Side-chain changes in a minibinder against an adenine-specific DNA methylase

The target was an N12 class adenine-specific DNA methylase from Mucilaginibacter, possibly a single domain of it.

Target sequence: MKKKLCGLEFNIENIEQIINMGGPWICSVYLENHLISDHCVIDNILEHPSFERVYFVKYHRTSKWKTDNFFTLNYFSVNDNKIYQSKRRFEMLYLKKILNQESIEIFYAFRDKNQDRRDVFAVSEQQFDIISEYLK

Starting binder sequence: GLREVLKESYEALDAMLEGMLSEEKKREYLAGFEAHVERAKSSKDPNEKAYALFQMISYHRGFKALAGDSVSPEVKNWHDEATEELEDAIIEVR

Predicted starting complex, target first:
């Protein structure tokens, strides 16, 4: 499957559902045969063309037991070819839309916590780690 | 109401899966969705209800992402409407 994001052609491969009968679909995202990220939630890949960023949600499988698994907000920056990952971890995360260069409207859930289910996530350097670099 | 949103979402997803998956895979997919529907209906914990509704959104959005341009604009619109109704339901869960 191919997706054009920020003027670049990405290949979506290895599509699977992470939880039989109950979870989102994940995939691997490639640019020019180089892996950008695996375990990307297929329905949560959003472009911000003006700032040349591709935001996505990444699933992290820490064990075969679901209670330790989590999601992060990530992005690929076309300008510097780096992949960023949020320091904040989510039990469930859904990106609704990009509000501006500094914020994204999100929905999230925690099975055992009474918290707001809608929020605005501030995209700032302090909220992210650089986890890899895309090398052509 | 919530009960109407849950019924409409199940019907929308069932219709969208027609011919897209094998009968076995369609059955597995819908059974998972129905488990979330039942949890959203029967749970007394508002966080558990919201979690179930979130999972239902994930099913609709996953289908839309997989189907891409292979489905009609009417099917895409139906999917988008179901997703927005579920989002509204999540916000109203108390």
């Amino acid at each position: 499957m191919k997706k054009k994001l920020c003027g670049l052609e990405f290949n979506i491969e290895n599509i699977e559902q992470i939880i039989n009968m109950g979870g989102p679909w994940i995939c691997s995202v490639y640019l020019e045969n180089h892996l950008i990220s695996d375990h990307c939630v297929i329905d949560n890949i959003l472009e911000h063309p003006s700032f040349e960023r591709v935001y996505f949600v990444k699933y992290h499988r820490t064990s075969k037991w679901k209670t330790d698994n989590f999601f992060t907000l990530n992005y690929f920056s076309v300008n510097d070819n780096k992949i960023y990952q949020s320091k904040r971890r989510f039990e469930m995360l859904y990106l609704k839309k990009i509000l501006n260069q500094e914020s994204i409207e999100i929905f999230y859930a925690f099975r055992d916590k009474n918290q707001d289910r809608r929020d605005v996530f501030a995209v700032s350097e302090q909220q992210f780690d650089i986890i890899s670099e895309y090398l052509k | 109401g919530l009960r109407e949103v849950l019924k409409e979402s199940y019907e929308a997803l069932d219709a969208m899966l027609e011919g897209m998956l094998s009968e076995e895979k369609k059955r597995e997919y819908l059974a998972g969705f129905e488990a979330h529907v039942e949890r959203a209906k029967s749970s007394k914990d508002p966080n558990e209800k919201a979690y179930a509704l979130f999972q239902m959104i994930s099913y609709h959005r996953g289908f839309k992402a997989l189907a891409g341009d292979s489905v009609s604009p009417e099917v895409k619109n139906w999917h988008d409407e179901a997703t927005e109704e579920l989002e509204d339901a999540i916000i109203e869960v108390r």

All structures and binding outcomes described here were computed, not measured.

The first trial combined V37->I and R94->K in the binder, and predicted affinity improved. Position 37, in helix 2, made no steady target contact with either side chain. The terminal residue 94, previously free, gained a backbone hydrogen bond to target R111, and binder F54 reached target A109. Neither change could be credited alone, and both entered the baseline.

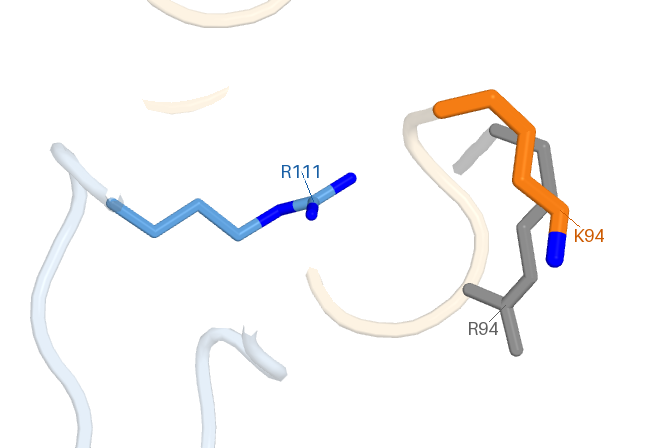
Binder R94->K near target R111, with the old side chain in gray, the new one in orange and target residues in blue. Throughout, dashed lines are the polar contacts of just the one model drawn; the discussion ignores those that don't recur across predictions.

Next to the baseline, the variant carrying F63->M and L66->A in helix 3 was predicted to bind far worse. F63 had made no steady contact, but L66 had rested against target I15, W25 and I42. Alanine probably left this hydrophobic patch uncovered, although no reliable complex emerged to show it.

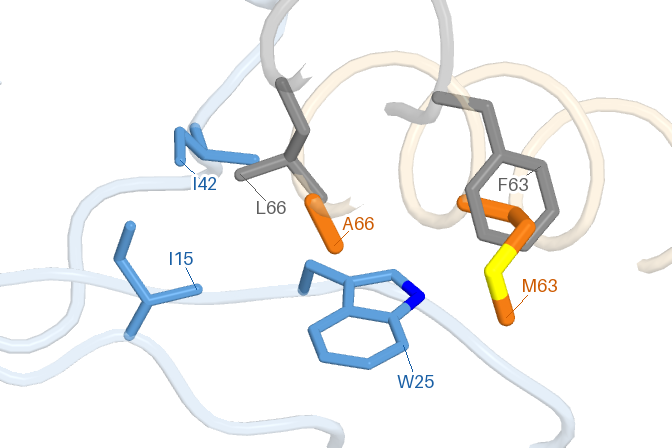
Binder L66->A and F63->M with target I15, W25 and I42.

The Y29->F and Y59->V variant showed essentially no change in computed affinity and was not kept. Binder residue 29, in helix 2, moved from target W25 to G22. Valine at 59, in helix 3, still touched G22 but lost the tyrosine's hydrogen bonds to target Q17 and the G22 backbone. A new bond from binder H36 to the target M21 backbone may have compensated.

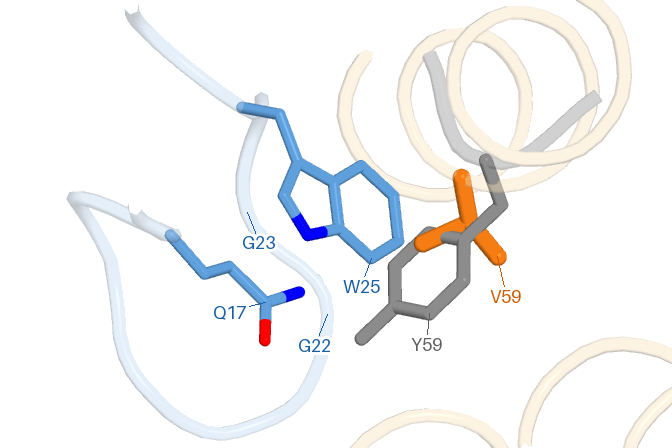
Binder Y59->V with target Q17, G22, G23 and W25.

With Y29->K and I91->E, predicted affinity fell sharply. Binder K29 traded contact with target W25 for a hydrogen bond to Q17. In helix 4, the new glutamate stayed against target F107 and formed salt bridges with K96 and R118, but binder I57 and R61 lost contacts with target Y94 and L95, respectively. The added charge pairs apparently did not repay the lost contacts and hydrophobic surface.

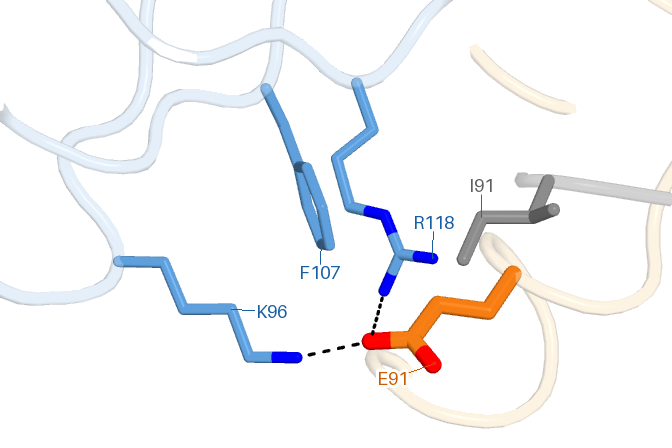
Binder I91->E with target K96, F107 and R118.

F63->H together with L66->K was expected to make binding much weaker. The binder could not be placed with confidence. Both side chains became more polar, and a charged lysine would plausibly be a poor substitute for leucine against target I15, W25 and I42.

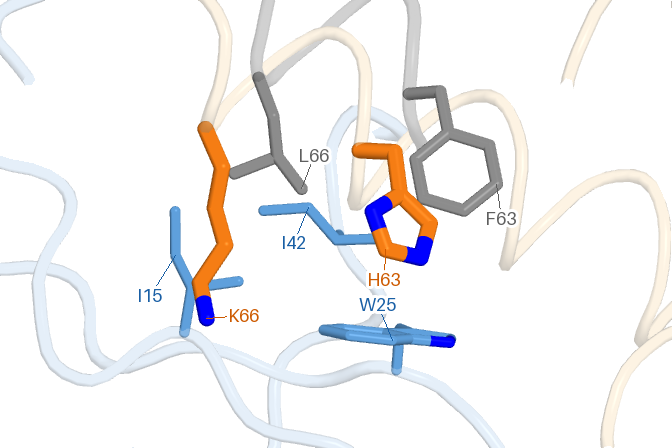
Binder L66->K and F63->H with target I15, W25 and I42.

The next trial introduced I90->T and V93->K in helix 4, and predicted affinity worsened greatly. Binder I90 had lain against target R117, while V93 had only grazed R111 and R117. No dependable structure resulted, but threonine offered less nonpolar surface, and lysine may have been repelled by those arginines.

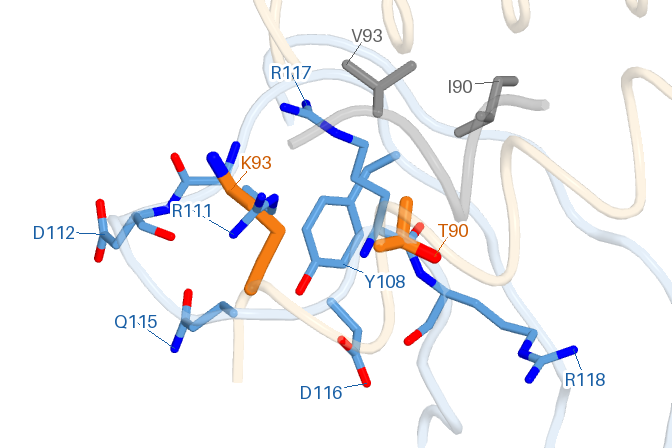
Binder V93->K and I90->T laid onto the baseline pose, near target R111, D116, R117 and R118.

Compared with the baseline, a variant with F54->R and K94->R was predicted to bind better. F54, in helix 3, had sat among target M92, L93, Y94, F107, Y108 and A109. Arginine kept contact with M92, made a backbone hydrogen bond with Y94 and formed salt bridges with target E91 and D116. The restored binder R94 left target R111 for N114 and Q115, and also paired with D116. The site seemed to reward positive charge near these acids, and both changes were carried forward.

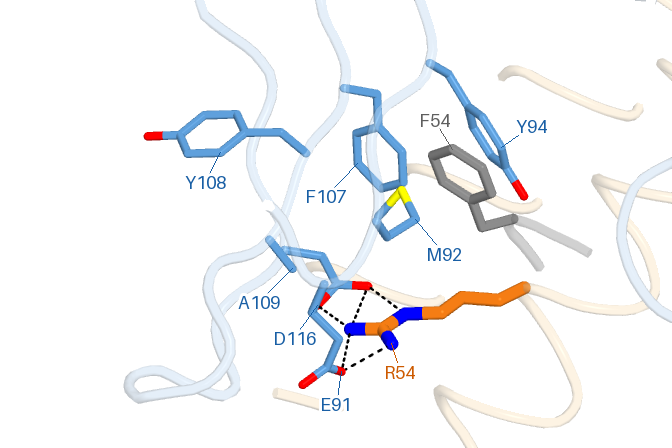
Binder F54->R with target E91, M92, Y94, F107 and D116.

Pairing G32->A with E87->A gave a large loss in computed affinity. Binder A32, in helix 2, only brushed target M21. In helix 4, A87 still touched target F107 but could not make the glutamate's salt bridges with K96 and R118, a likely source of the loss. The bridge from binder R54 to target E91 also disappeared.

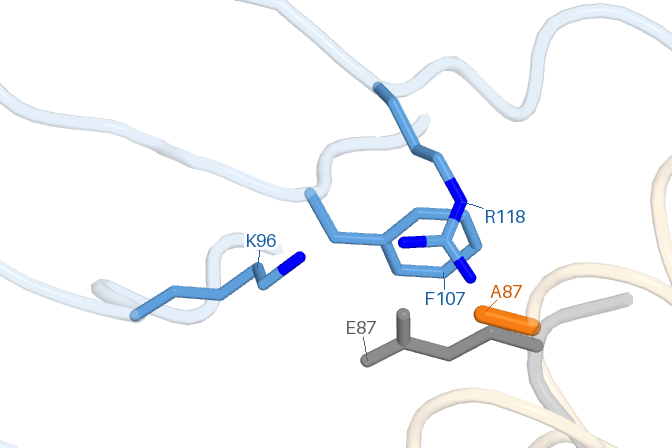
Binder E87->A with target K96, F107 and R118.

When I57->M and L66->S were introduced, predicted affinity dropped steeply. Binder I57 had leaned on target Y94, and L66 on I15 and W25. The complex became uncertain, as with every replacement of L66. This suggested a need for a sizeable hydrophobic residue there, though L66 was never changed alone.

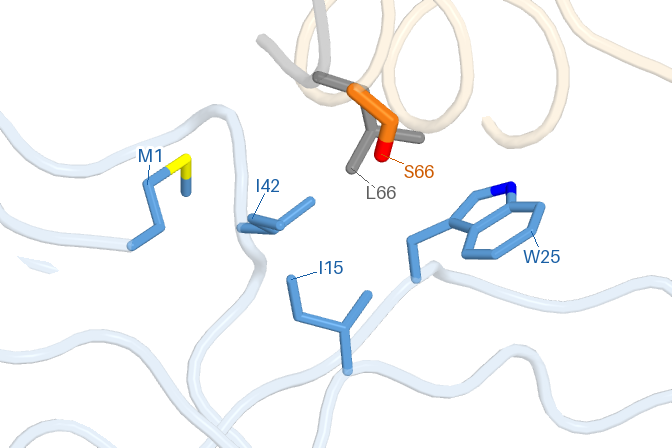
Binder L66->S with target M1, I15, W25 and I42.

Y29->L with E87->F was expected to weaken binding. Leucine gave up the tyrosine's contacts with target M21 and W25 and scarcely reached Q17. Phenylalanine lay against target Y94 and F107, but the bridges to K96 and R118 were gone. Aromatic contact may have only partly replaced the charge.

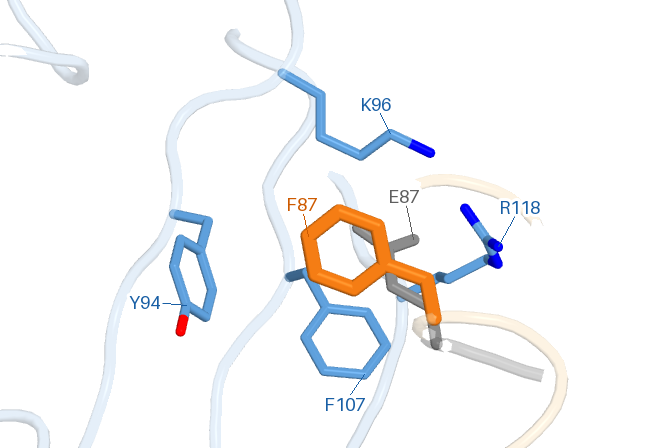
Binder E87->F with target Y94, K96, F107 and R118.

The following trial tested Y29->W and R54->M, and predicted affinity was much reduced. No trustworthy arrangement was found. Tryptophan added bulk beside target M21 and W25, while neutral methionine could not reproduce the arginine's salt bridges with target E91 and D116. Either could have contributed.

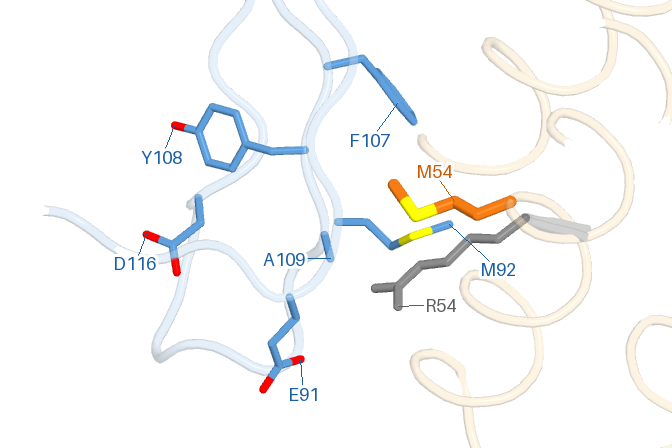
Binder R54->M with target E91, M92, F107 and D116.

Relative to the baseline, the D88->W and R94->Y variant was modelled as binding far worse. Binder D88, in helix 4, had paired with target R118, and binder R94 with target D116. The aromatic replacements removed both charges, which may explain why the binder had no well-defined position.

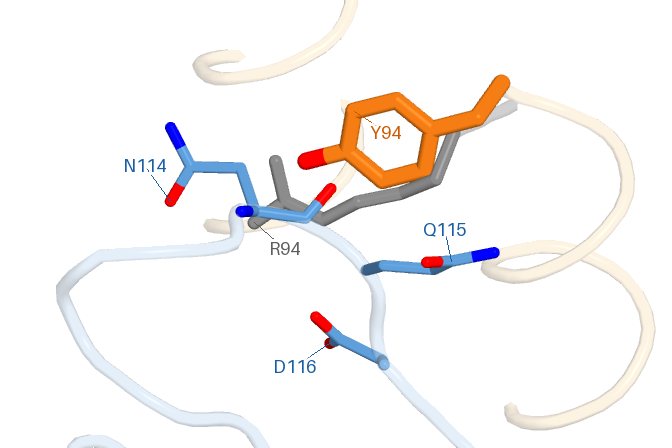
Binder R94->Y laid onto the baseline pose, near target N114, Q115 and D116.

The combination of S58->R and R61->F in helix 3 produced a large predicted loss in affinity. Binder S58 had hydrogen-bonded to target Y94 beside G23. R61 had formed a salt bridge with target D43 and hydrogen bonds to N44 and the D43 and L95 backbones. Phenylalanine could supply none of these, and arginine may have crowded position 58, but the modelled complex was too uncertain to tell.

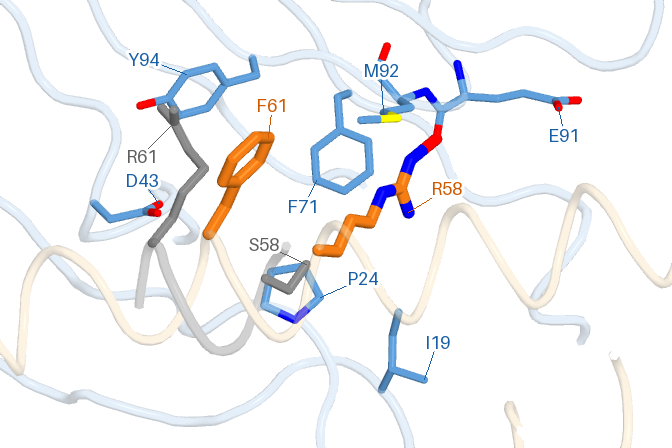
Binder R61->F and S58->R with target P24, D43, M92 and Y94.

With R54->H and D88->L, computed affinity fell a long way. Histidine touched target M92, Y94 and F107 and hydrogen-bonded to Y94 and D116, yet the salt bridges with E91 and D116 were lost. Binder L88 hardly met target R118, the aspartate's former partner. Neutral contacts seemed a poor exchange for these charge pairs.

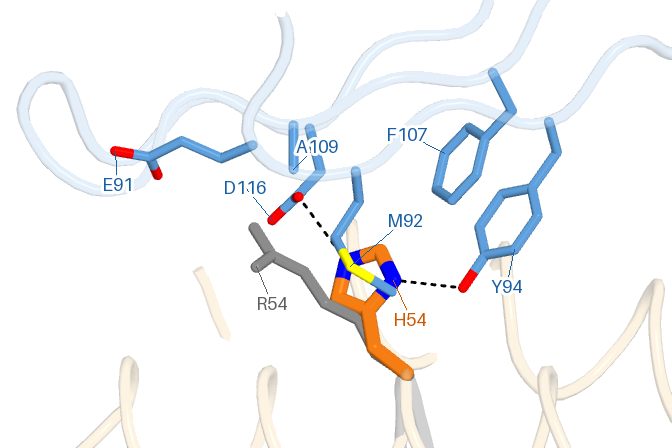
Binder R54->H with target E91, M92, Y94, F107 and D116.

Y29->W combined with E87->K was expected to make binding far weaker. No credible complex was obtained. Besides enlarging the residue beside target M21 and W25, the changes put a positive charge where glutamate had paired with target K96 and R118, making repulsion a reasonable inference.

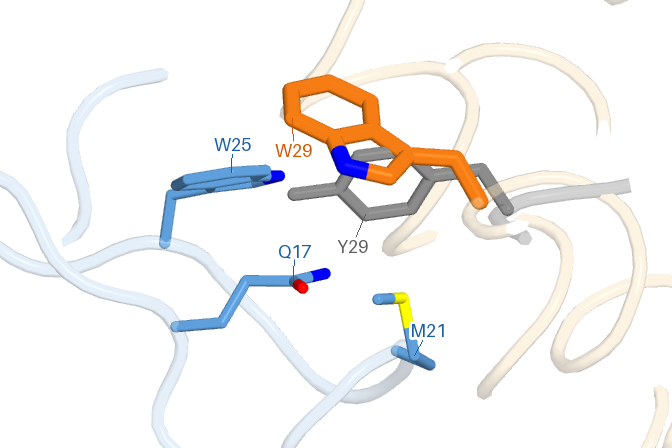
Binder Y29->W laid onto the baseline pose, near target Q17, M21 and W25.

S58->D was tried alone, and predicted affinity improved. Like serine, aspartate touched target G23 and hydrogen-bonded to Y94, but it also fitted against P24 and Y94. A slightly larger hydrogen-bond acceptor appeared to fill this space better, and the change joined the baseline.

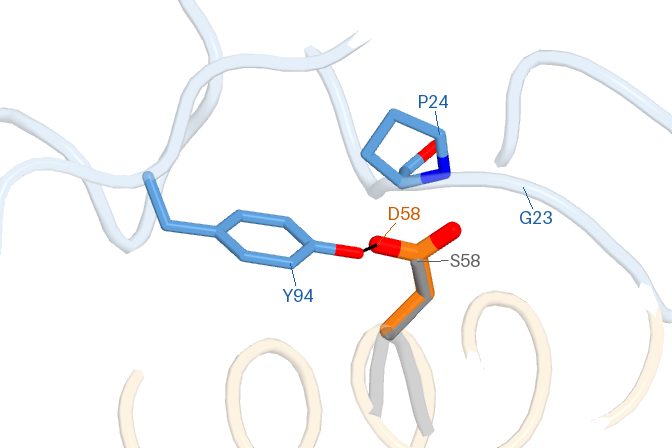
Binder S58->D with target G23, P24 and Y94.

Against this baseline, the G1->S and E28->K variant was predicted to bind worse. The binder's first residue had no steady target contact in either form, and K28, in helix 2, met target M21 more fully than glutamate had. These contacts did not explain the decline.

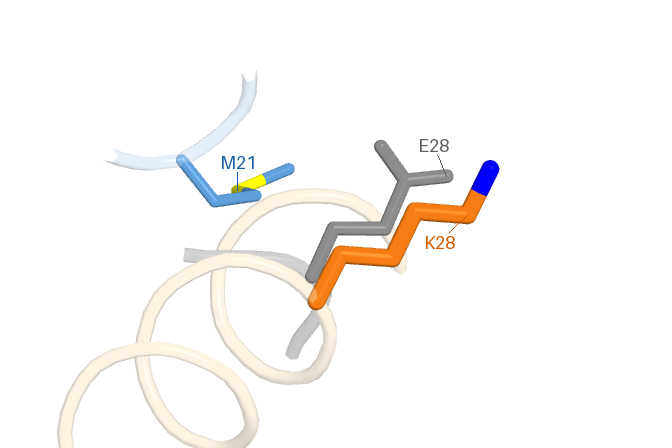
Binder E28->K with target M21.

E28->K paired with Y29->W gave a loss in computed affinity. Lysine only skimmed target M21. Tryptophan retained M21 and W25 and reached Q17, but binder F63 lost its contact with W25, perhaps displaced by the larger ring.

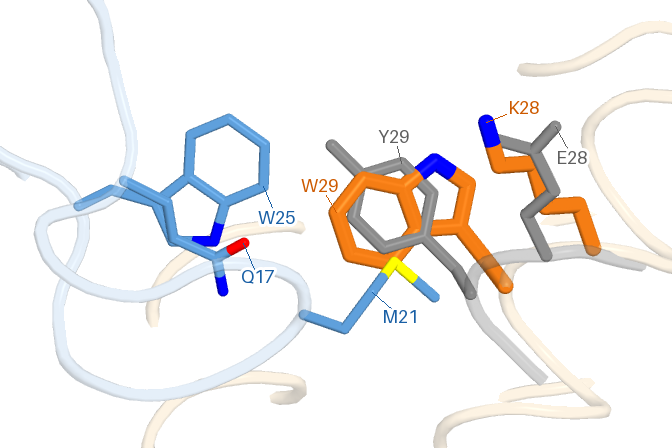
Binder Y29->W and E28->K with target Q17, M21 and W25.

With Y29->W and E84->D, predicted affinity fell. Tryptophan again met target Q17, M21 and W25. In helix 4, the shorter aspartate kept the salt bridge to target K96 and a backbone hydrogen bond with R118, but lost the bridge to R118, probably for lack of reach. Since tryptophan allowed a defined complex here, its earlier partners R54->M and E87->K were the likelier causes of those larger losses, although the baseline had since changed.

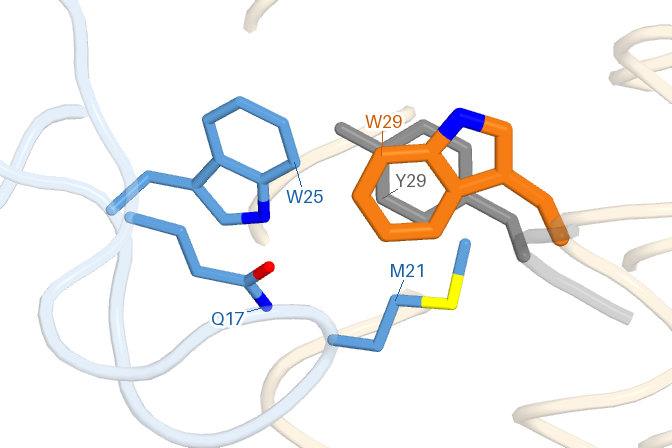
Binder Y29->W with target Q17, M21 and W25.

The best design carried V37->I, F54->R and S58->D. It had a confidently modelled interface and was predicted to bind far better than the starting binder.

Final binder sequence: GLREVLKESYEALDAMLEGMLSEEKKREYLAGFEAHIERAKSSKDPNEKAYALRQMIDYHRGFKALAGDSVSPEVKNWHDEATEELEDAIIEVR

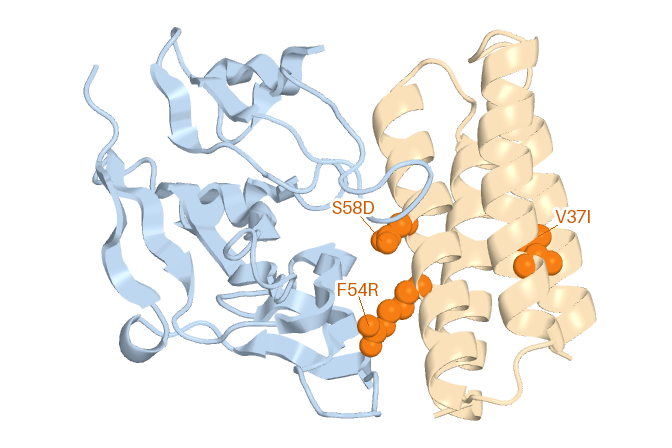
The final complex, with the target in pale blue, the binder in pale orange and side chains differing from the start as orange spheres.

The predictions favored matched charges flanked by hydrophobic contacts, though most positions were tested only in pairs. On binder helix 3, they favored arginine at 54 for target E91 and D116, aspartate at 58 beside target P24 and Y94, and arginine at 61 for target D43. On helix 4, the acids E84, E87 and D88 answered the basic patch of target K96 and R118, while the binder's terminal arginine paired with target D116. The preferred nonpolar contacts came from binder I57 against target Y94, L66 against target I15 and W25, and I90 and I91 against target F107. Beside target M21 and W25, the predictions favored tyrosine at binder position 29, with phenylalanine apparently tolerated. They disfavored removing or reversing the paired charges, shortening E84, putting small or polar residues at the hydrophobic positions, and enlarging residue 29 to tryptophan.